# Designing a minibinder against a DUF424 protein

The target is a DUF424 domain-containing protein from the archaeal group Nitrososphaerota. Its binding site consists mostly of strands bearing hydrophobic and polar side chains, together with nearby helices and loops. The binder is a 94-residue helical miniprotein that meets this surface with helices 2, 3 and 4.

Target sequence: MYAARTTQYQGSLMIDICDLELIGSKLEQDSLAIDLTEAYFKQEVITQEQAGELLKKCAIANLVGDKIVGQALSMKMAKEVSVKRISGVPFLMIFKFQQK

Starting binder: SEEAYERVRKAALRFVDKLVEKVGGKVKPRLEKQAEKGVKFLRGEPVAEAIEAAMKLIFLELMNILIAAGDKKGWQEAFKVILKELKKVLLASQ

Backbone model:
């Protein structure tokens, strides 16, 4: 299960998905801090199958956590080299400039 | 290299300015702080990848602010800016 938010802009879909268990935590490394807030991510709770459909449709994806990042990589939505880790937690943004 | 670091920092701060132009100046101190921290964290990465990652970190921080404030217009403007600016970075790296 994931926390998810979707945003539409001129026919383009942006999604933000975070592993549900990470919600409420703050990732900190070297003074860099990222808040994984319920207000930002948890517009709804979605399944792995629903996340897969969103990943196929989106123009931009912001993904945080081992489960959702692993799913995106297994679906070949991005390459491992694009993943950045903050406090051991993988963070991945996907941009599909060729998406219609 | 200190030259590479400054190139990334300059690009990151320029991106903050582009966002501020669209969503207002109240977020500028917080976004500049995030940019400096992100650029430092990305030290040692190839310049193009570091710029891209820094822009994404700044964007996420802004979206946190706008979502907490319920600023739907700000979401749309921020989305517009990052799509445009990242496309420029990718084209410049070819």
């Amino acid at each position: 299960m994931y926390a998810a938010r979707t945003t539409q802009y001129q026919g383009s879909l942006m999604i933000d998905i975070c592993d549900l268990e990470l919600i409420g935590s703050k990732l900190e490394q070297d003074s860099l801090a990222i808040d994984l807030t319920e207000a930002y991510f948890k517009q709804e709770v979605i399944t792995q199958e629903q996340a897969g459909e969103l990943l196929k449709k989106c123009a931009i994806a912001n993904l945080v956590g081992d489960k959702i990042v692993g799913q995106a990589l297994s679906m070949k939505m991005a390459k491992e080299v694009s993943v950045k880790r903050i406090s051991g937690v993988p963070f991945l943004m996907i941009f599909k400039f060729q998406q219609k | 290299s200190e030259e590479a670091y400054e190139r990334v920092r300059k690009a990151a701060l320029r991106f903050v300015d582009k966002l501020v132009e669209k969503v207002g100046g109240k977020v500028k101190p917080r976004l500049e702080k995030q940019a400096e921290k992100g650029v430092k964290f990305l030290r040692g990465e190839p310049v193009a990848e570091a710029i891209e990652a820094a822009m994404k970190l700044i964007f996420l921080e802004l979206m946190n602010i706008l979502i907490a404030a319920g600023d739907k217009k700000g979401w749309q403007e921020a989305f517009k800016v990052i799509l445009k600016e990242l496309k420029k970075v990718l084209l410049a790296s070819q």

All structures and binding outcomes here come from computational prediction, and none is measured. Each variant makes substitutions in the parent sequence, meaning the best binder design up to that point.

## The central helix and its flanks

Q: Binder M63, in helix 3, rests against target Y40. What does M63I do?

A: Predicted affinity decreases, and the parent sequence is kept. The variant cannot be placed reliably on the target, so its contacts offer no explanation. Possibly the shorter, β-branched isoleucine cannot follow the aromatic ring as flexible methionine does.

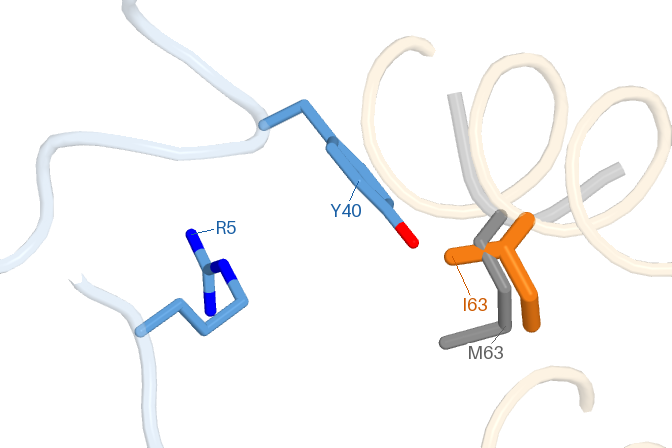
M63I beside target R5 and Y40, with the old side chain in gray, the new one in orange and target residues in blue. Dashes in these pictures mark polar contacts in a single prediction; the text follows the consensus of the predictions, so the two can differ.

Q: Binder L90, in helix 4, touches target F97. How does L90K fare?

A: Predicted binding is essentially unchanged, so leucine stays. Lysine still touches target F97, probably using its methylene groups in place of leucine's hydrocarbon surface.

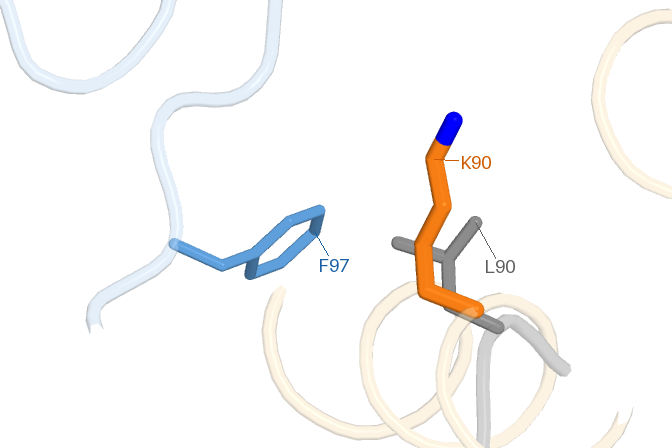
L90K beside target F97.

Q: One turn earlier, binder L86 lies against target F95. What follows from L86Y?

A: The variant is about level with the parent sequence and is not adopted. Tyrosine reaches both F95 and F97 of the target, but binder L90 loses its contact with F97. The larger ring may simply take over a neighbor's job.

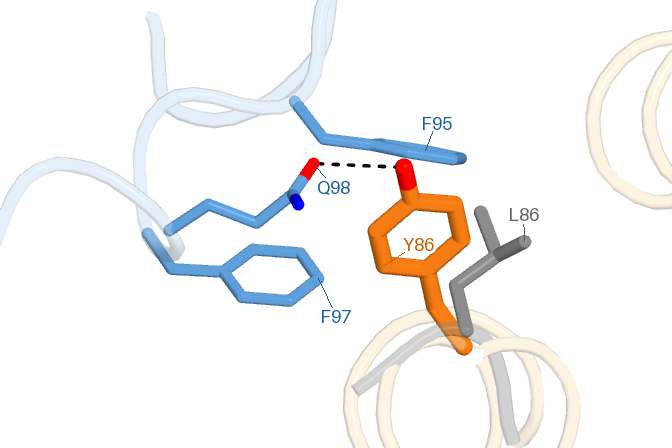
L86Y with target F95, F97 and Q98.

Q: Binder F41, in helix 2, contacts target Q29, L32 and I86. What happens when F41Y adds a hydroxyl?

A: Predicted binding is reduced, and phenylalanine remains. No dependable pose emerges, so the cause is uncertain. Lengthening an already large, rigid side chain may crowd this spot.

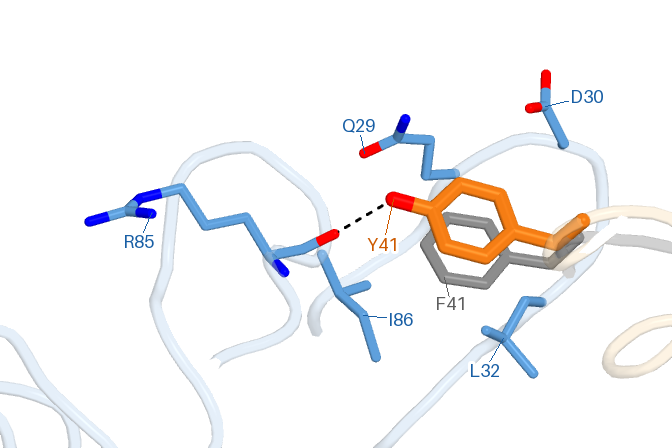
F41Y among target Q29, D30, L32, R85 and I86.

Q: L86T puts a small polar residue where the binder's leucine meets target F95. What is the effect?

A: Predicted affinity holds about steady, and the parent sequence stands. Threonine keeps the contact with target F95. Since tyrosine behaves similarly, this position seems fairly indifferent to size.

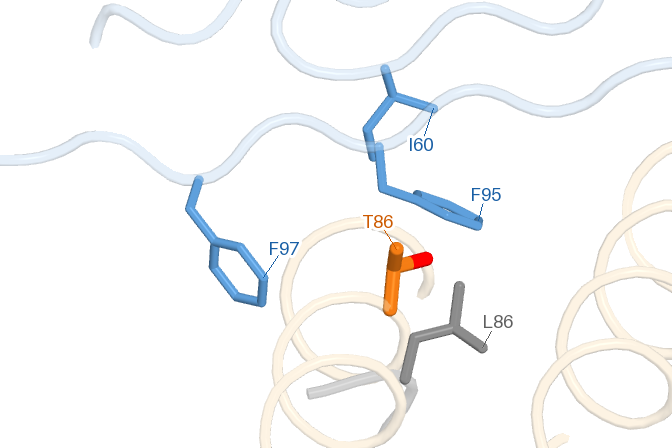
L86T near target I60, F95 and F97.

## Helix 2 and the start of helix 3

Q: Binder A53, in helix 3, only grazes target K84. How does A53F compare?

A: Predicted affinity increases, and this variant becomes the parent sequence. The ring lies against target K84, I86 and F91, probably filling hydrophobic space that a methyl group leaves empty. The gain comes even though binder K56 loses a hydrogen bond to the backbone of target M93.

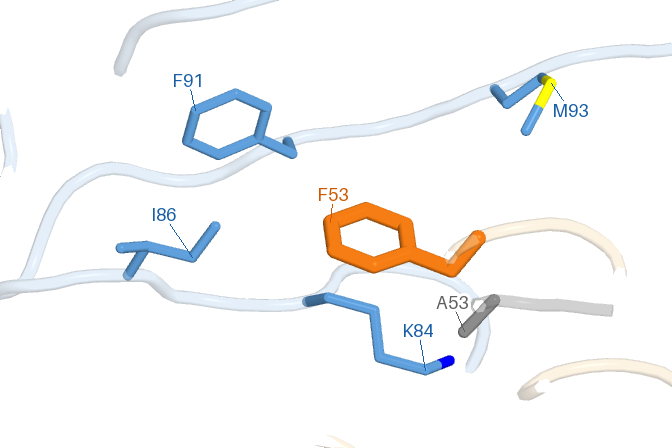
A53F with target K84, I86, F91 and M93.

Q: In helix 2, binder K37 contacts target S31 and L32, while binder G38 skims the same leucine. In helix 4, binder L83 meets target Y9 and I60. What do K37M, G38N and L83A do together?

A: The variant is inferior by the score and is dropped. The binder shifts: its M37 backbone hydrogen-bonds to target S31, its N38 hardly reaches target L32, and its A83 touches target F97. Binder Q34 loses its hydrogen bond to target A33, and binder M63 leaves target Y40. Added bulk at 38 or lost bulk at 83 could be responsible, but the substitutions cannot be separated.

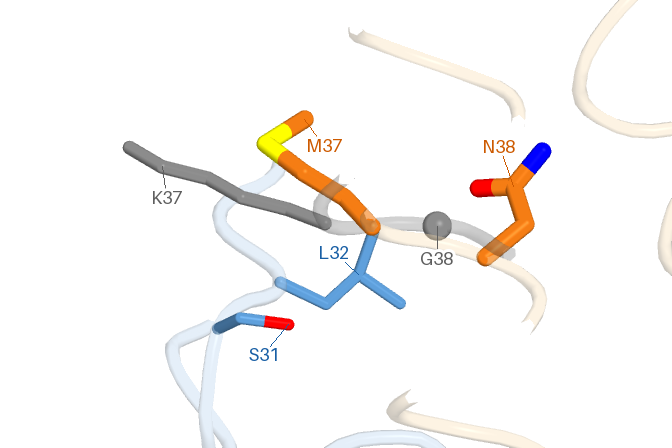
K37M and G38N beside target S31 and L32.

Q: Binder E52, in helix 3, sits against target F95. What does E52L do?

A: Predicted binding is greatly improved, and L52 is carried forward. Leucine touches the same ring, while the backbone of binder L90 gains a hydrogen bond to target Q98. The likely benefit is a better chemical match: a carboxylate pays to shed water beside an aromatic ring, whereas leucine is favorably buried there.

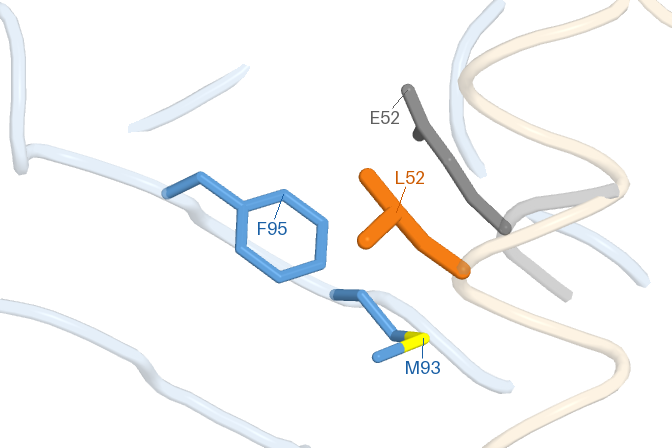
E52L near target M93 and F95.

Q: Binder L42, in helix 2, leans on target K84. How does L42W fare?

A: Predicted affinity decreases, so leucine is retained. Tryptophan still meets target K84 but finds no new partner, and the hydrogen bond between binder L90 and target Q98 disappears. The bulky indole may disturb how the binder sits.

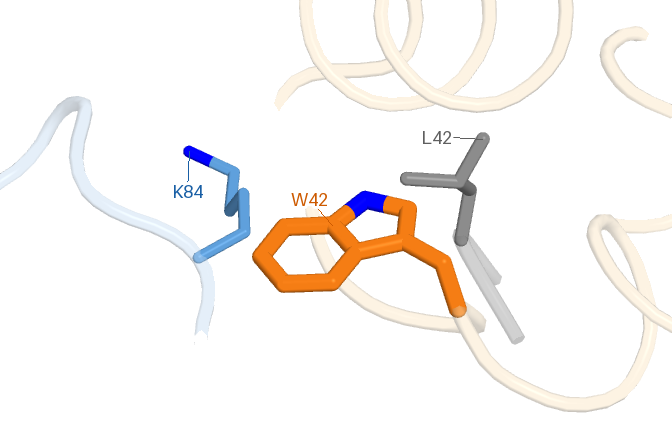
L42W beside target K84.

## Polar contacts around helices 2 and 3

Q: Binder N64, in helix 3, hydrogen-bonds to target T37 and the backbone of target D35. What follows from N64H?

A: This variant is inferior by the score, and asparagine stays. Histidine makes only glancing contact with those two residues. Its rigid ring probably fits poorly, supplying neither hydrogen bonds nor useful packing in exchange.

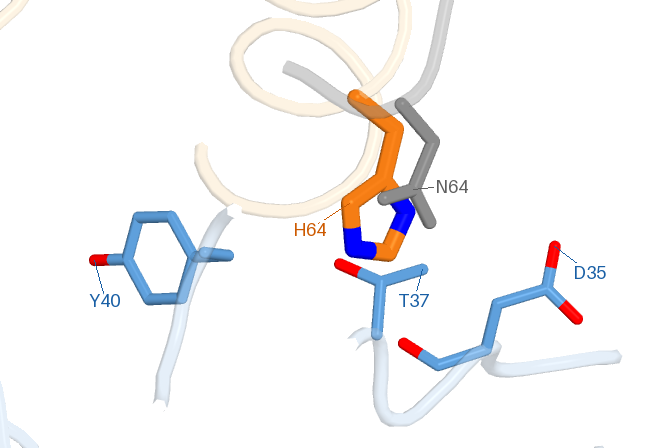
N64H with target D35, T37 and Y40.

Q: Binder Q34, in helix 2, hydrogen-bonds to the backbone of target A33. What is the effect of Q34I?

A: Predicted binding is reduced, leaving the parent sequence in place. Isoleucine touches target L32, but its side chain cannot hydrogen-bond, which may leave the target's backbone without a polar partner. Farther away, binder L90 loses contact with target F97 and Q98.

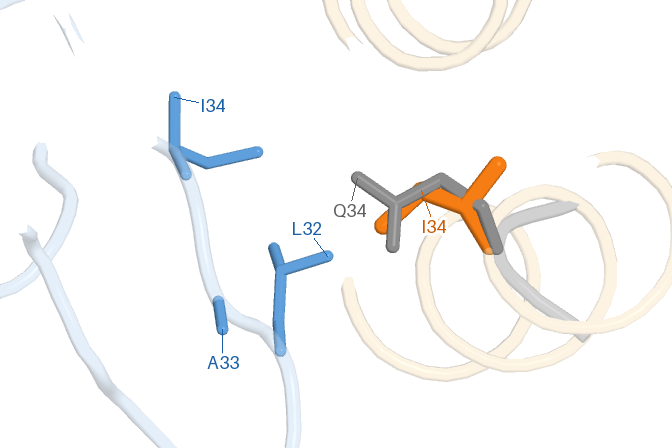
Binder Q34I alongside target L32, A33 and I34.

Q: Binder K56, in helix 3, forms a salt bridge with target D16, hydrogen-bonds to target Y40 and touches target N62 and M93. How does K56Y compare?

A: Predicted affinity increases sharply, making this the new parent sequence. Tyrosine hydrogen-bonds to target D16 and keeps the contacts with target N62 and M93. Binder L60 also gains contact with target F41. The ring probably suits these partly hydrophobic surroundings better than a charged chain, while the hydroxyl still gives the aspartate a partner.

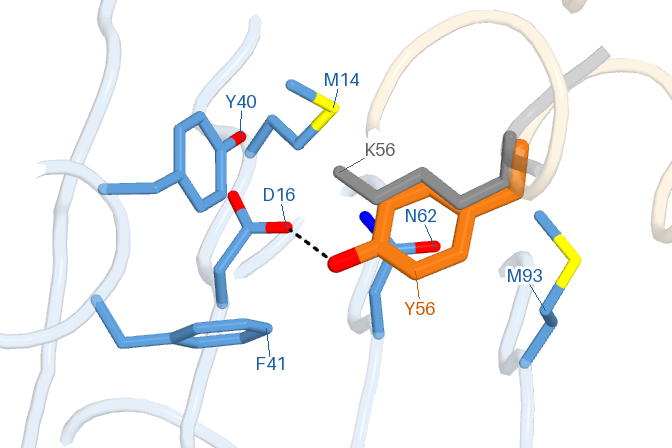
K56Y among target M14, D16, Y40, F41, N62 and M93.

Q: The binder's loop residue E45 forms a salt bridge with target K84. In helix 3, its L57 contacts target L32 and I34, and its N64 hydrogen-bonds to target D35 and T37. What do E45K, L57M and N64D do together?

A: Predicted binding is strongly reduced, and none is kept. Binder M57 preserves leucine's contacts, but K45 has no lasting partner and D64 sits near the negatively charged target D35. Repulsion at both 45 and 64 is plausible, although no single substitution can be blamed.

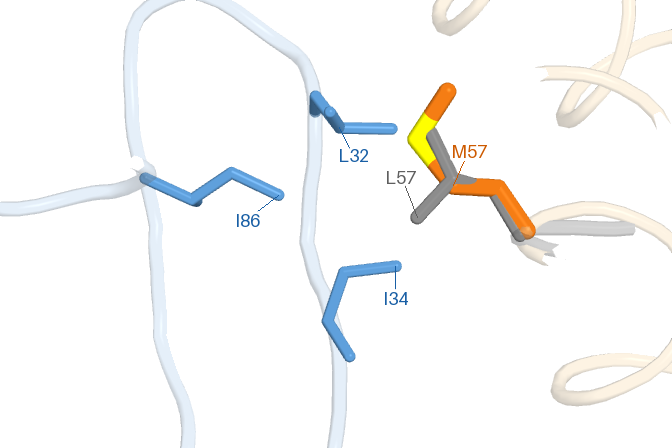
L57M with target L32, I34 and I86.

## Helix 4 and the edges of the interface

Q: Binder K87, in helix 4, lies along target F97. What does K87R do?

A: Predicted binding is about the same, and lysine remains. Arginine makes no persistent contact with the target, suggesting that the original contact contributes little.

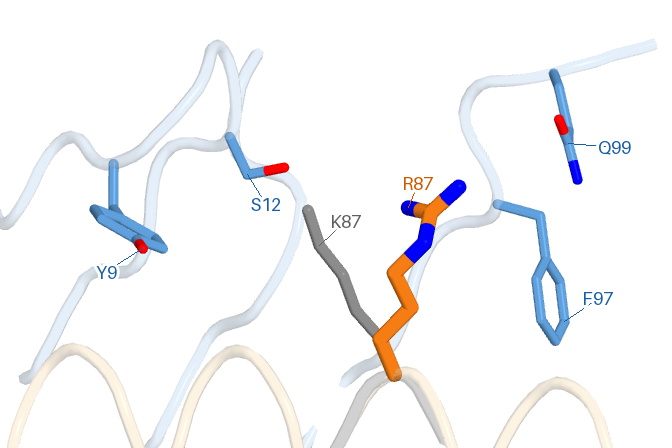
K87R near target Y9, S12, F97 and Q99.

Q: In helix 2, binder K37 touches target S31 and L32, and binder F41 touches target Q29, L32 and I86. Binder L91, near the C-terminus, has no stable partner. How do K37L, F41V and L91Y fare together?

A: Predicted affinity hardly moves, so the parent sequence is retained. Binder L37 keeps lysine's partners, V41 keeps only target L32, and Y91 brushes target F97 and Q99. The ring at binder position 41 appears dispensable, unless the other substitutions mask its loss.

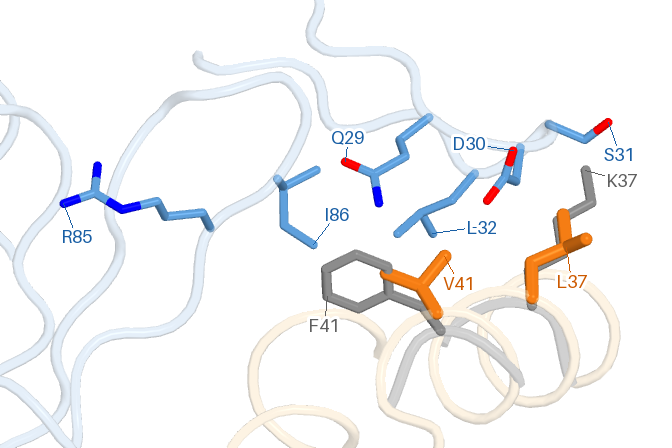
F41V and K37L with target Q29, D30, S31, L32, R85 and I86.

Q: Binder F41 meets target Q29, L32 and I86. In helix 4, binder W75 rests on target R5 and Y40, and binder I82 just reaches target M14. What follows from F41T, W75Q and I82F?

A: The variant is superior by the score and becomes the parent sequence. Binder T41 retains target Q29 and L32, Q75 only skims target R5, and F82 settles against target M14, which binder F59 now touches too. Aromatic rings often pack well on methionine, so better coverage there may help, but the gain belongs to the three substitutions as a group.

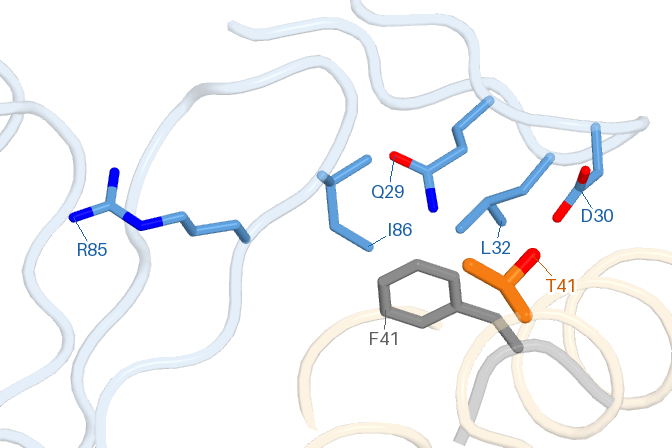
F41T among target Q29, D30, L32, R85 and I86.

Q: Back in helix 3, binder N64 still hydrogen-bonds to target T37 and the backbone of target D35. What is the effect of N64L?

A: Predicted binding is effectively unchanged, and asparagine is kept. Leucine gives up the hydrogen bonds and rests against target T37. Packing apparently compensates, suggesting that histidine's disadvantage involves fit as well as lost bonds.

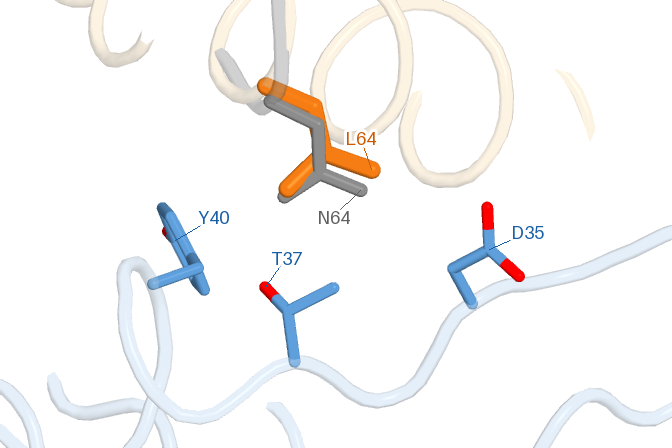
N64L beside target D35, T37 and Y40.

Q: Binder L90, in helix 4, now contacts target F95 and F97. How does L90V compare?

A: There is no clear change in predicted affinity, and leucine stays. Valine reaches both rings, and binder K87 gains a hydrogen bond to target S12. As with lysine here, a modest hydrocarbon surface seems sufficient.

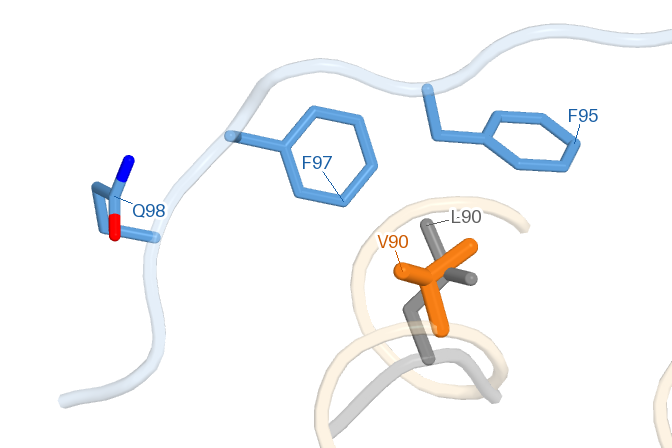
L90V with target F95, F97 and Q98.

## The whole interface

The best design carries F41T, E52L, A53F, K56Y, W75Q and I82F. Its predicted binding is greatly improved over the start, and its interface is modelled with confidence.

Final binder: SEEAYERVRKAALRFVDKLVEKVGGKVKPRLEKQAEKGVKTLRGEPVAEAILFAMYLIFLELMNILIAAGDKKGQQEAFKVFLKELKKVLLASQ

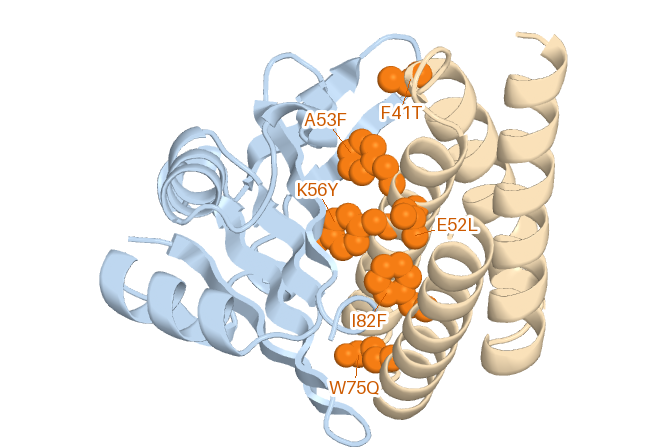
The final complex, with the target in pale blue, the binder in pale orange and side chains that differ from the start as orange spheres.

The predictions favor an interface carried by binder helix 3: leucine at 52 against target F95, phenylalanine at 53 against target K84, I86 and F91, and tyrosine at 56, combining packing with a hydrogen bond to target D16. Binder L57, F59, L60 and M63 continue this hydrophobic face, with methionine preferred to isoleucine at 63.

On the flanks, they favor glutamine at binder position 34 for its hydrogen bond to the target backbone, along with the combination of T41, Q75 and F82. Binder E45 and E49 complement the charge of target K84. Binder position 64 accepts asparagine or leucine, while 86, 87 and 90 tolerate the replacements tried without clear benefit.

In the binder, the predictions argue against tyrosine at 41, tryptophan at 42 and histidine at 64. With less certainty, because the evidence comes from combined substitutions, they also disfavor enlarging G38 while trimming L83, and placing like charges beside target K84 and D35.